User: How can a nanobody grip a site made of an exposed strand and the helices beside it, where greasy side chains lie among charged ones? The target is a bacterial GIY-YIG domain-containing protein, or possibly one domain of it.

Target sequence: MQYYVYMLRSLKDNNLYVGISHNPSIRVTQHNAGKTSSTKSRRPFVLIYKELYPSRIEAREREKYLKSYAGSKEKMQILENIGV

Starting nanobody: QVQLQESGGGLVQAGGSLRLSCAASGRTSIILSMGWFRKAPGKEREFVAAINLVRDRTYYADSVKGRFAFSRDNAKNTVYLQMNSLKPEDTAVYYCVATDAAIATGEYESYFDYWGQGTQVTVSS

Computed backbone of the complex, before any changes:
Amino acid sequence: MQYYVYMLRSLKDNNLYVGISHNPSIRVTQHNAGKTSSTKSRRPFVLIYKELYPSRIEAREREKYLKSYAGSKEKMQILENIGV
Amino acid sequence: QVQLQESGGGLVQAGGSLRLSCAASGRTSIILSMGWFRKAPGKEREFVAAINLVRDRTYYADSVKGRFAFSRDNAKNTVYLQMNSLKPEDTAVYYCVATDAAIATGEYESYFDYWGQGTQVTVSS
């Protein structure tokens, strides 16, 4: 079953949020509706990037990497490559 | 929202070469990955090649590795598949595919939401 790693940009603080989901578009709607306590105060968000993986396990490992100190350079490279 | 148009198919003798082109139109700025699948008579549709446009990483099926090369024009919404050393088993309809996600692998056709009409490649022995 395919799973996404997705990146949001907060329009309030201009910083990123990384998550995983079957459906990033629905998940962004849930974030913006205030249904996730950790992101509620940072609303609104826009979906800027997503990656496809064949499993939740692979998506979770990628999410952990992008959230780590080591992954911060790659996040910036991704943003540069997609022009955001 | 995205339309894909293949060209460059045709008839070629074994050992020959063809270059397929795929032009994207519509909302092309959302495209983050592109690729090629093929369907031969009596066979299931199979992966050929794909590119993650964000990381500039290419993927090839084992059966075409070393013979086929993916490329793109930086200024165009066009990708190419250079097919060399063609074999009769490469005979198929080739479909250009695209998605708005950066792919970690290219082999799953369910990853691709946009499909072209296909172009016939026939390799005679």
């Amino acid at each position: 079953m395919q799973y996404y790693v997705y990146m949001l940009r907060s329009l309030k603080d201009n910083n990123l949020y990384v998550g995983i989901s079957h459906n990033p578009s629905i998940r962004v709607t849930q974030h913006n509706a205030g249904k996730t306590s950790s992101t509620k105060s940072r609303r609104p968000f826009v979906l800027i990037y997503k990656e496809l993986y064949p499993s939740r396990i692979e998506a979770r490992e990628r999410e952990k990497y992008l959230k780590s100190y080591a992954g911060s350079k790659e996040k910036m490279q991704i943003l540069e490559n997609i022009g955001v | 929202q995205v339309q894909l148009q293949e060209s460059g198919g045709g008839l070629v003798q074994a050992g020959g070469s063809l270059r397929l082109s795929c032009a994207a139109s519509g909302r092309t700025s959302i495209i983050l990955s592109m690729g090629w699948f093929r369907k031969a008579p009596g066979k299931e549709r199979e992966f050929v090649a794909a590119i993650n446009l964000v990381r500039d990483r290419t993927y090839y099926a084992d059966s075409v590795k070393g013979r086929f090369a993916f490329s793109r024009d930086n200024a165009k919404n066009t990708v190419y598949l250079q097919m060399n050393s063609l074999k009769p088993e490469d005979t198929a309809v080739y479909y250009c595919v695209a998605t708005d996600a950066a792919i970690a692998t290219g082999e799953y056709e369910s990853y691709f939401d946009y499909w072209g009409q296909g172009t016939q490649v026939t390799v005679s022995s």

Reply: A strand edge offers backbone hydrogen bonds, nonpolar patches offer surface to bury, and charges need suitable partners. The starting design sets CDR3 along the target's strand at Lys50 to Leu52, with CDR2 near the helices. Numbering is sequential along each chain, without an antibody scheme. All structures and outcomes here are computed, not measured, and each effect reflects how a predictive model rates the interface.

User: What does Ala104Met do? This CDR3 alanine touches the target's Tyr53 and makes a backbone hydrogen bond with its Leu52.

Reply: Predicted binding is essentially unchanged, so the starting design remains the current lead. Methionine touches the target's Glu51 and Tyr53 but loses the backbone bond, and the gain may offset the loss.

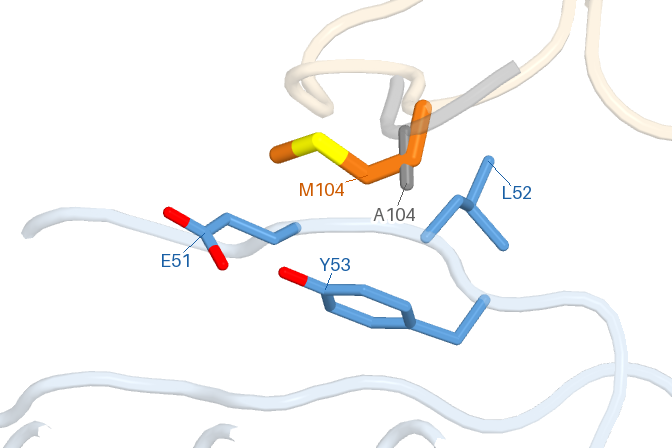
Ala104Met beside Glu51, Leu52 and Tyr53, with the old side chain gray, the new one orange and target residues blue. In every panel, a dashed line is a polar contact in that particular model; the discussion ignores those that don't recur across predictions.

User: And Leu32Thr in CDR1, where leucine rests against the target's Tyr49?

Reply: That mutant is a much poorer predicted binder. Threonine keeps no lasting contact, probably because it is too short to reach the target.

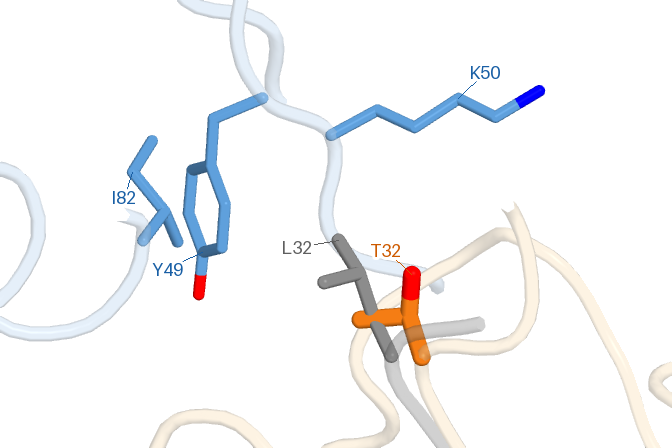
Leu32Thr with the target's Tyr49, Lys50 and Ile82.

User: Suppose Leu32Arg comes with Ala104Ser, replacing the residues that touch the target's Tyr49 and its Leu52 and Tyr53.

Reply: The pair is predicted to boost binding and becomes the current lead. Arg32 lies against the target's Ile82, perhaps using its long hydrocarbon stem. Ser104 keeps alanine's contacts and adds a hydrogen bond to the Leu52 backbone, as a small hydroxyl-bearing side chain can. Either edit could be responsible.

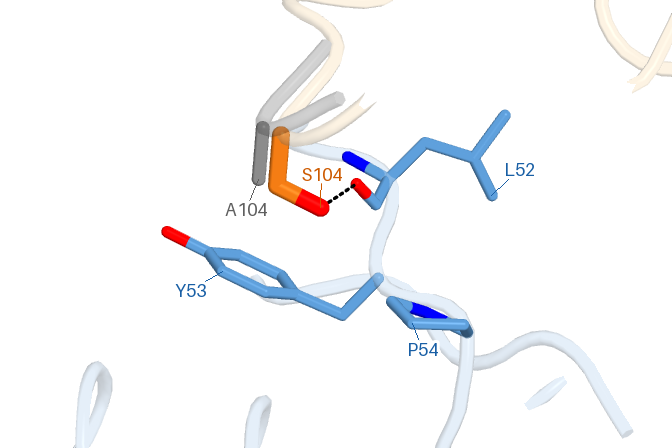
Ala104Ser with the target's Leu52, Tyr53 and Pro54.

User: What about Val54Ile with Asp100Arg? The CDR2 valine nestles among the target's Tyr49, Ile78 and Ile82, with a backbone hydrogen bond to Asn81. The CDR3 aspartate forms a salt bridge with its Lys50.

Reply: Predicted binding diminishes sharply, and the model cannot place the nanobody reliably. Arginine would face a like charge, and isoleucine might crowd the valine's niche, but their effects cannot be separated.

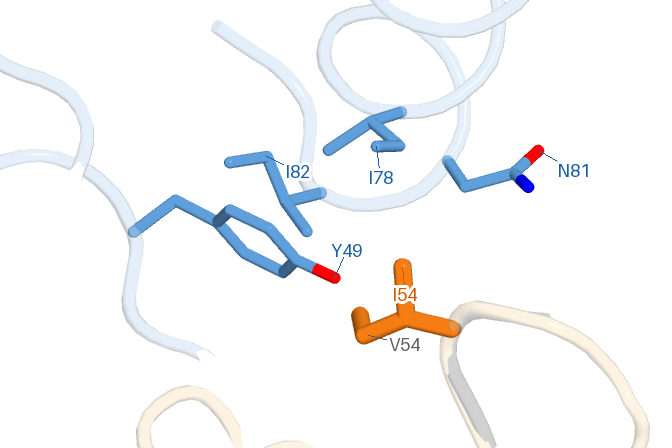
Val54Ile laid onto the earlier pose, near the target's Tyr49, Ile78, Asn81 and Ile82.

User: How does Asp100Phe fare alone, replacing that partner of the target's Lys50?

Reply: It is a far poorer predicted binder, with no trustworthy binding arrangement. A neutral ring cannot form a salt bridge, which suggests that the charge pairing matters, although bulk may contribute.

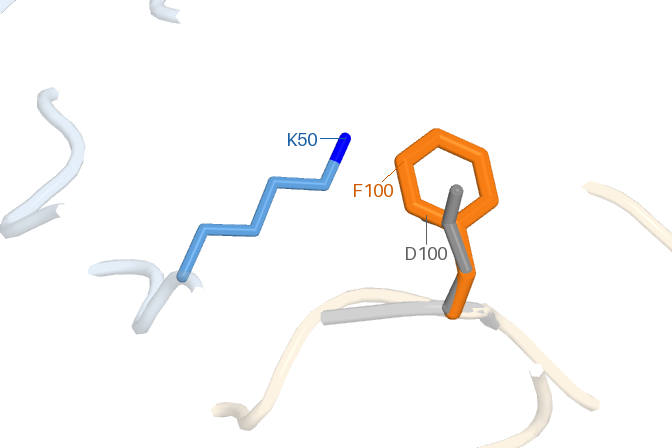
Asp100Phe laid onto the earlier pose, beside the target's Lys50.

User: Consider Ala102Pro. This CDR3 alanine touches the target's Tyr49 and Glu51, and its backbone hydrogen-bonds with those of Lys50 and Leu52.

Reply: The edit is predicted to diminish binding greatly, leaving the pose uncertain. Proline lacks an amide hydrogen and constrains the chain, so it probably disrupts pairing with the strand.

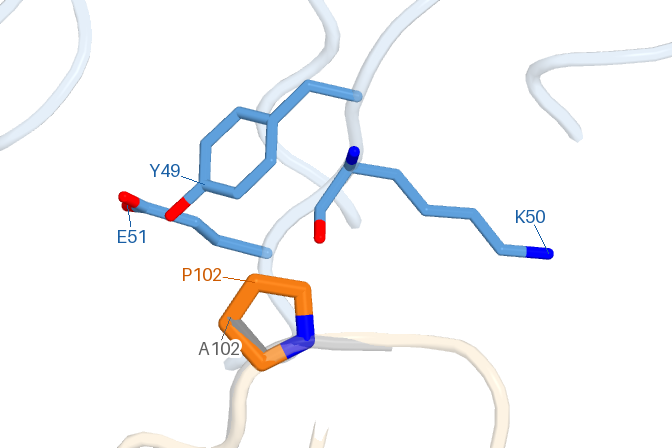
Ala102Pro laid onto the earlier pose, beside the target's Tyr49, Lys50 and Glu51.

User: And Arg57Ser, at a CDR2 residue with no persistent target contact?

Reply: Predicted binding stays about level, and the current lead is retained. Serine makes no lasting contact either, so this position seems to lie outside the interface.

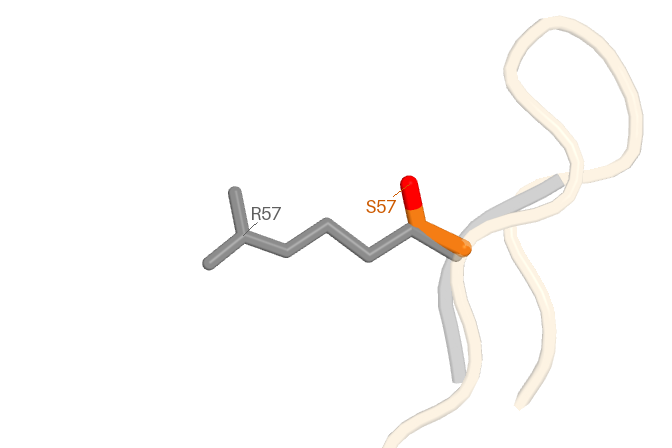
Arg57Ser, with no target residue close enough to draw.

User: What happens with Ala101Ile and Ser110Gln in CDR3? The alanine touches the target's Lys50 and Leu52, while the serine grazes its Gln2.

Reply: This mutant is a much poorer predicted binder. Ile101 touches the target's Tyr4 and Leu52 but leaves Lys50, and Gln110 loses touch with the target. A branched side chain may unsettle the neighbouring strand pairing, though neither edit is isolated.

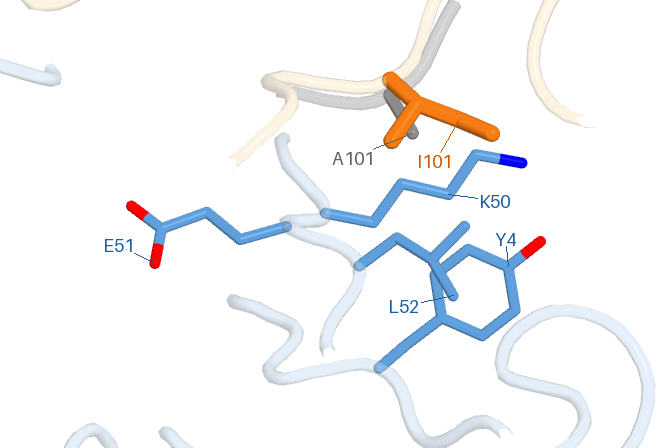
Ala101Ile with the target's Tyr4, Lys50, Glu51 and Leu52.

User: Take Val54Phe with Ser104Phe. The valine sits among the target's Tyr49, Ile78 and Ile82, and the serine bonds to its Leu52 and touches Tyr53.

Reply: Together they are predicted to diminish binding severely, and no dependable pose emerges. Either ring could be too bulky for its place, and Phe104 also gives up the hydroxyl.

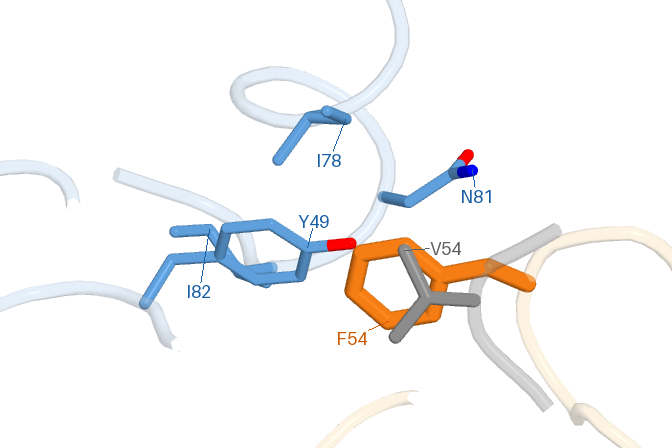
Val54Phe with the target's Tyr49, Ile78, Asn81 and Ile82.

User: How about Ala102Gly with Ser104Val? Both old residues bond to the target's strand, with alanine also touching Tyr49 and Glu51, and serine Tyr53.

Reply: The result is a far poorer predicted binder. Gly102 keeps its backbone bonds but loses the contacts with Tyr49 and Glu51, while Val104 touches Tyr53 without bonding to Leu52. Methionine at 104 loses the backbone bond at no net predicted cost, so the missing alanine methyl or valine's branching may matter too.

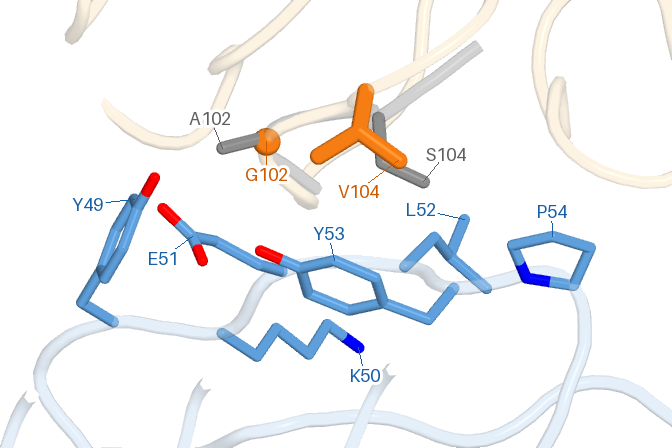
Ala102Gly and Ser104Val along the target's strand from Tyr49 to Pro54.

User: What of Arg55His with Ser110Asp? The CDR2 arginine forms a salt bridge with the target's Glu74 but lies near its Arg62. The serine only brushes Gln2.

Reply: This mutant is a better predicted binder and takes over as the current lead. His55 hydrogen-bonds to both Arg62 and Glu74, and Asp110 makes a backbone hydrogen bond to Gln2. The binder's Tyr111 also gains a bond to the target's Tyr53 backbone. A mostly neutral histidine plausibly relieves repulsion from Arg62, but the credit belongs to the pair.

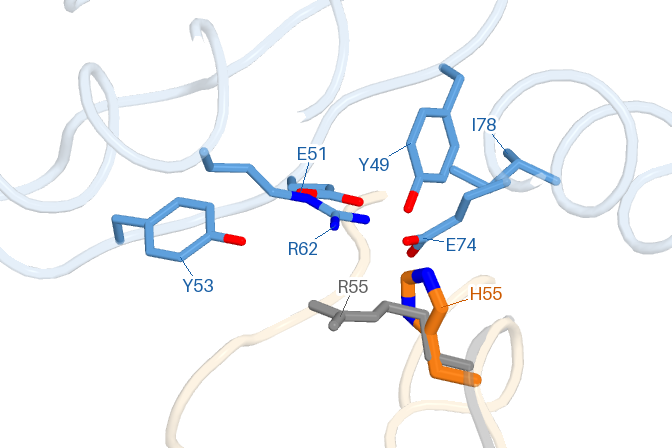
Arg55His with target residues including Arg62, Glu74 and Ile78.

User: And Arg32Glu with Tyr111Arg? Arg32 leans on the target's Ile82, while the CDR3 tyrosine touches its Gln2 and Leu52 and bonds to the Tyr53 backbone.

Reply: A large drop in binding is predicted, with no reliable placement. Glutamate would bring a charge nearer the greasy Ile82, and arginine removes an aromatic ring from Leu52. Either could explain it.

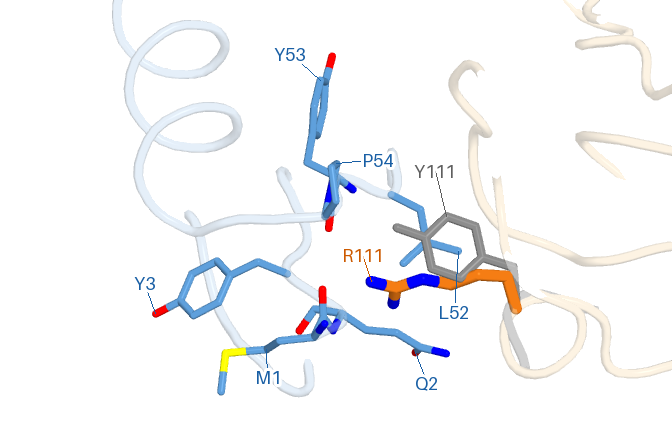
Tyr111Arg laid onto the earlier pose, near the target's Gln2, Leu52, Tyr53 and Pro54.

User: Suppose Arg32Ala joins Asp110Leu, changing the residues that meet the target's Ile82 and Gln2.

Reply: That is predicted to diminish binding greatly. Ala32 loses contact, and Leu110 merely skims Gln2. Elsewhere, His55 gains the target's Ile78 and Ala101 its Tyr4, but Val54 leaves Ile78, and the bonds from His55 to Glu74 and Tyr111 to Tyr53 disappear. Short reach at 32 would echo threonine, though the leucine may contribute.

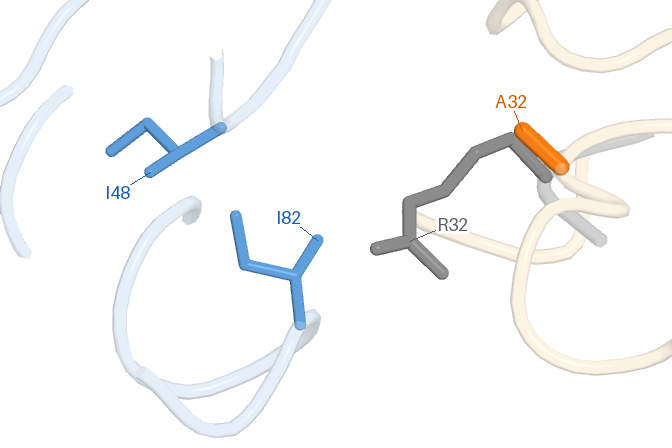
Arg32Ala with the target's Ile48 and Ile82.

User: What about Arg32Tyr with Ala102Arg? The arginine touches the target's Ile82, and the alanine pairs with its strand between Tyr49 and Leu52.

Reply: This is a much poorer predicted binder whose pose is unresolved. Arginine probably overfills the space at 102, and the tyrosine's own effect is unknown.

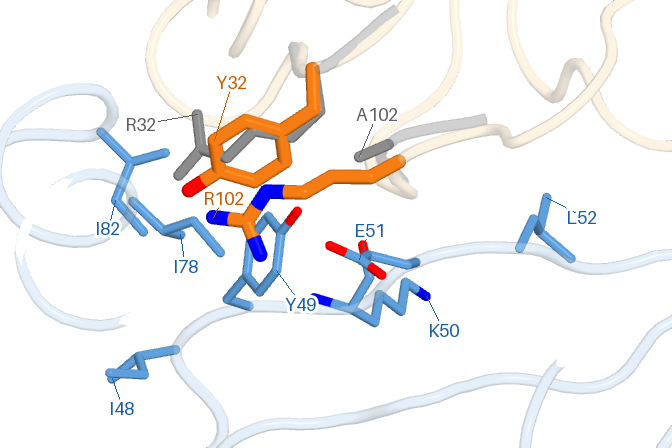
Ala102Arg and Arg32Tyr laid onto the earlier pose, near the target's Tyr49, Lys50, Glu51 and Ile82.

User: And Ala102Lys alone, where alanine meets the target's Tyr49 and Glu51?

Reply: It is predicted to diminish binding steeply, again without a credible pose. Although Glu51 offers an opposite charge, the paired backbones seem to leave too little room for a long side chain.

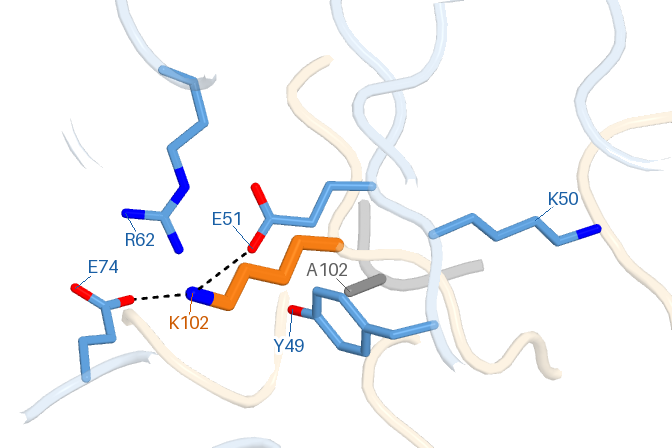
Ala102Lys with the target's Tyr49, Lys50, Glu51, Arg62 and Glu74.

User: How do Asp100Glu and Asp110Ser fare? The first aspartate pairs with the target's Lys50, and the second has a backbone bond to its Gln2.

Reply: They make a poorer predicted binder. Glu100 hardly reaches Lys50, while Ser110 hydrogen-bonds to Gln2. Ala101 gains the target's Tyr4, but Val54 loses Ile78, His55 its bond to Glu74, and Tyr111 its bond to Tyr53. The salt bridge may need aspartate's length as well as its charge. However, the same distant shifts accompany Leu110, so losing Asp110 may also matter.

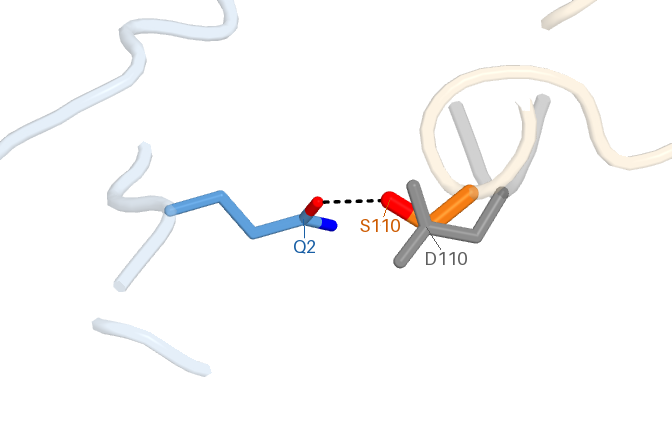
Asp110Ser with the target's Gln2.

User: What does Tyr111Trp do? Tyrosine touches the target's Gln2 and Leu52 and bonds to its Tyr53 backbone.

Reply: It is predicted to boost binding, and this mutant becomes the current lead. Tryptophan spreads across Gln2, Leu52, Tyr53 and Pro54. The broader ring probably buries enough surface to outweigh losing both tyrosine's hydrogen bond and that of Asp110 to Gln2.

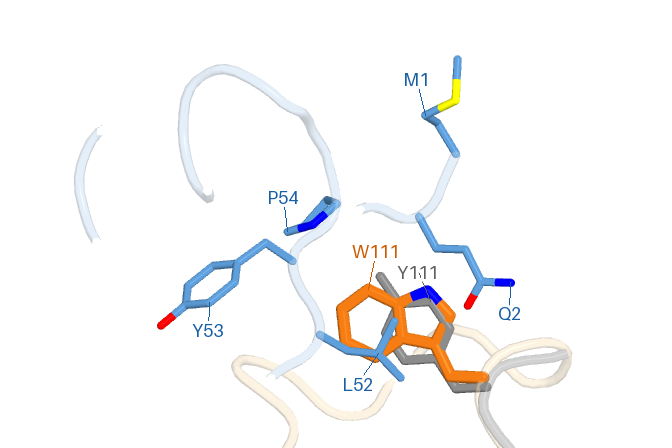
Tyr111Trp with the target's Met1, Gln2, Leu52, Tyr53 and Pro54.

User: And Val54Leu, where valine touches the target's Tyr49, Ile78 and Ile82 and bonds to Asn81?

Reply: The mutant is a far poorer predicted binder. Leucine keeps the backbone bond and touches Tyr49, Asn81 and Ile82, but misses Ile78. The niche appears to suit valine's compact shape, consistent with the mutants carrying isoleucine or phenylalanine.

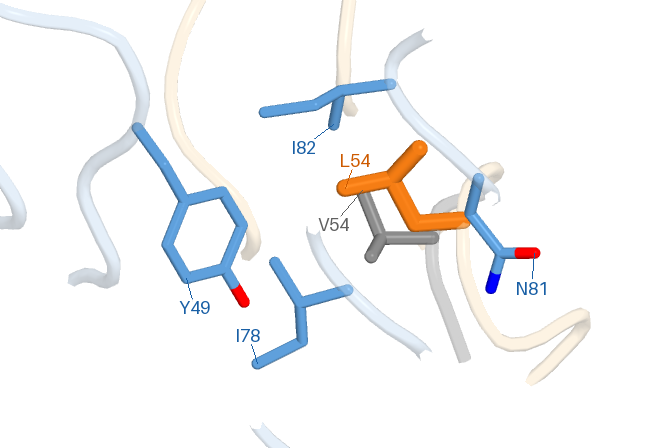
Val54Leu with the target's Tyr49, Ile78, Asn81 and Ile82.

User: Which design comes out best overall?

Reply: The one carrying Leu32Arg, Arg55His, Ala104Ser, Ser110Asp and Tyr111Trp. It is a far better predicted binder than the start, with a confidently modelled interface.

Final nanobody: QVQLQESGGGLVQAGGSLRLSCAASGRTSIIRSMGWFRKAPGKEREFVAAINLVHDRTYYADSVKGRFAFSRDNAKNTVYLQMNSLKPEDTAVYYCVATDAAISTGEYEDWFDYWGQGTQVTVSS

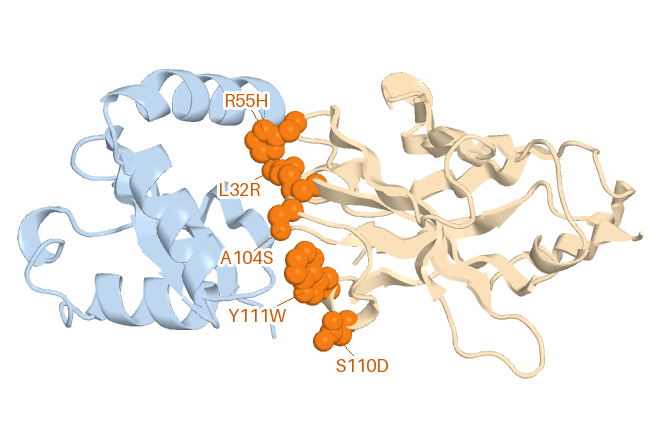
The final complex, with the target pale blue, the binder pale orange and side chains that differ from the start as orange spheres.

User: So what does this target want from a binder?

Reply: The predictions favor a CDR3 paired closely with the target's strand. That means aspartate at binder position 100 for Lys50, alanine at 102 for backbone pairing and contact with Tyr49 and Glu51, and probably small residues at 101 and 104, where serine can bond to Leu52. The binder's Tyr108 touches the target's Pro54, and a broad aromatic at 111 covers Gln2 and Leu52 through Pro54.

Toward the helices, they favor valine at binder position 54, among the target's Tyr49, Ile78 and Ile82, and a side chain at 32 long enough to reach Tyr49 or Ile82. His55 and Asp110 help as a pair, though neither is among the final model's contacts, so their roles are less certain.

The predictions disfavor proline or long side chains at 102, enlarging Val54, short residues at 32, and giving up the salt bridge at 100.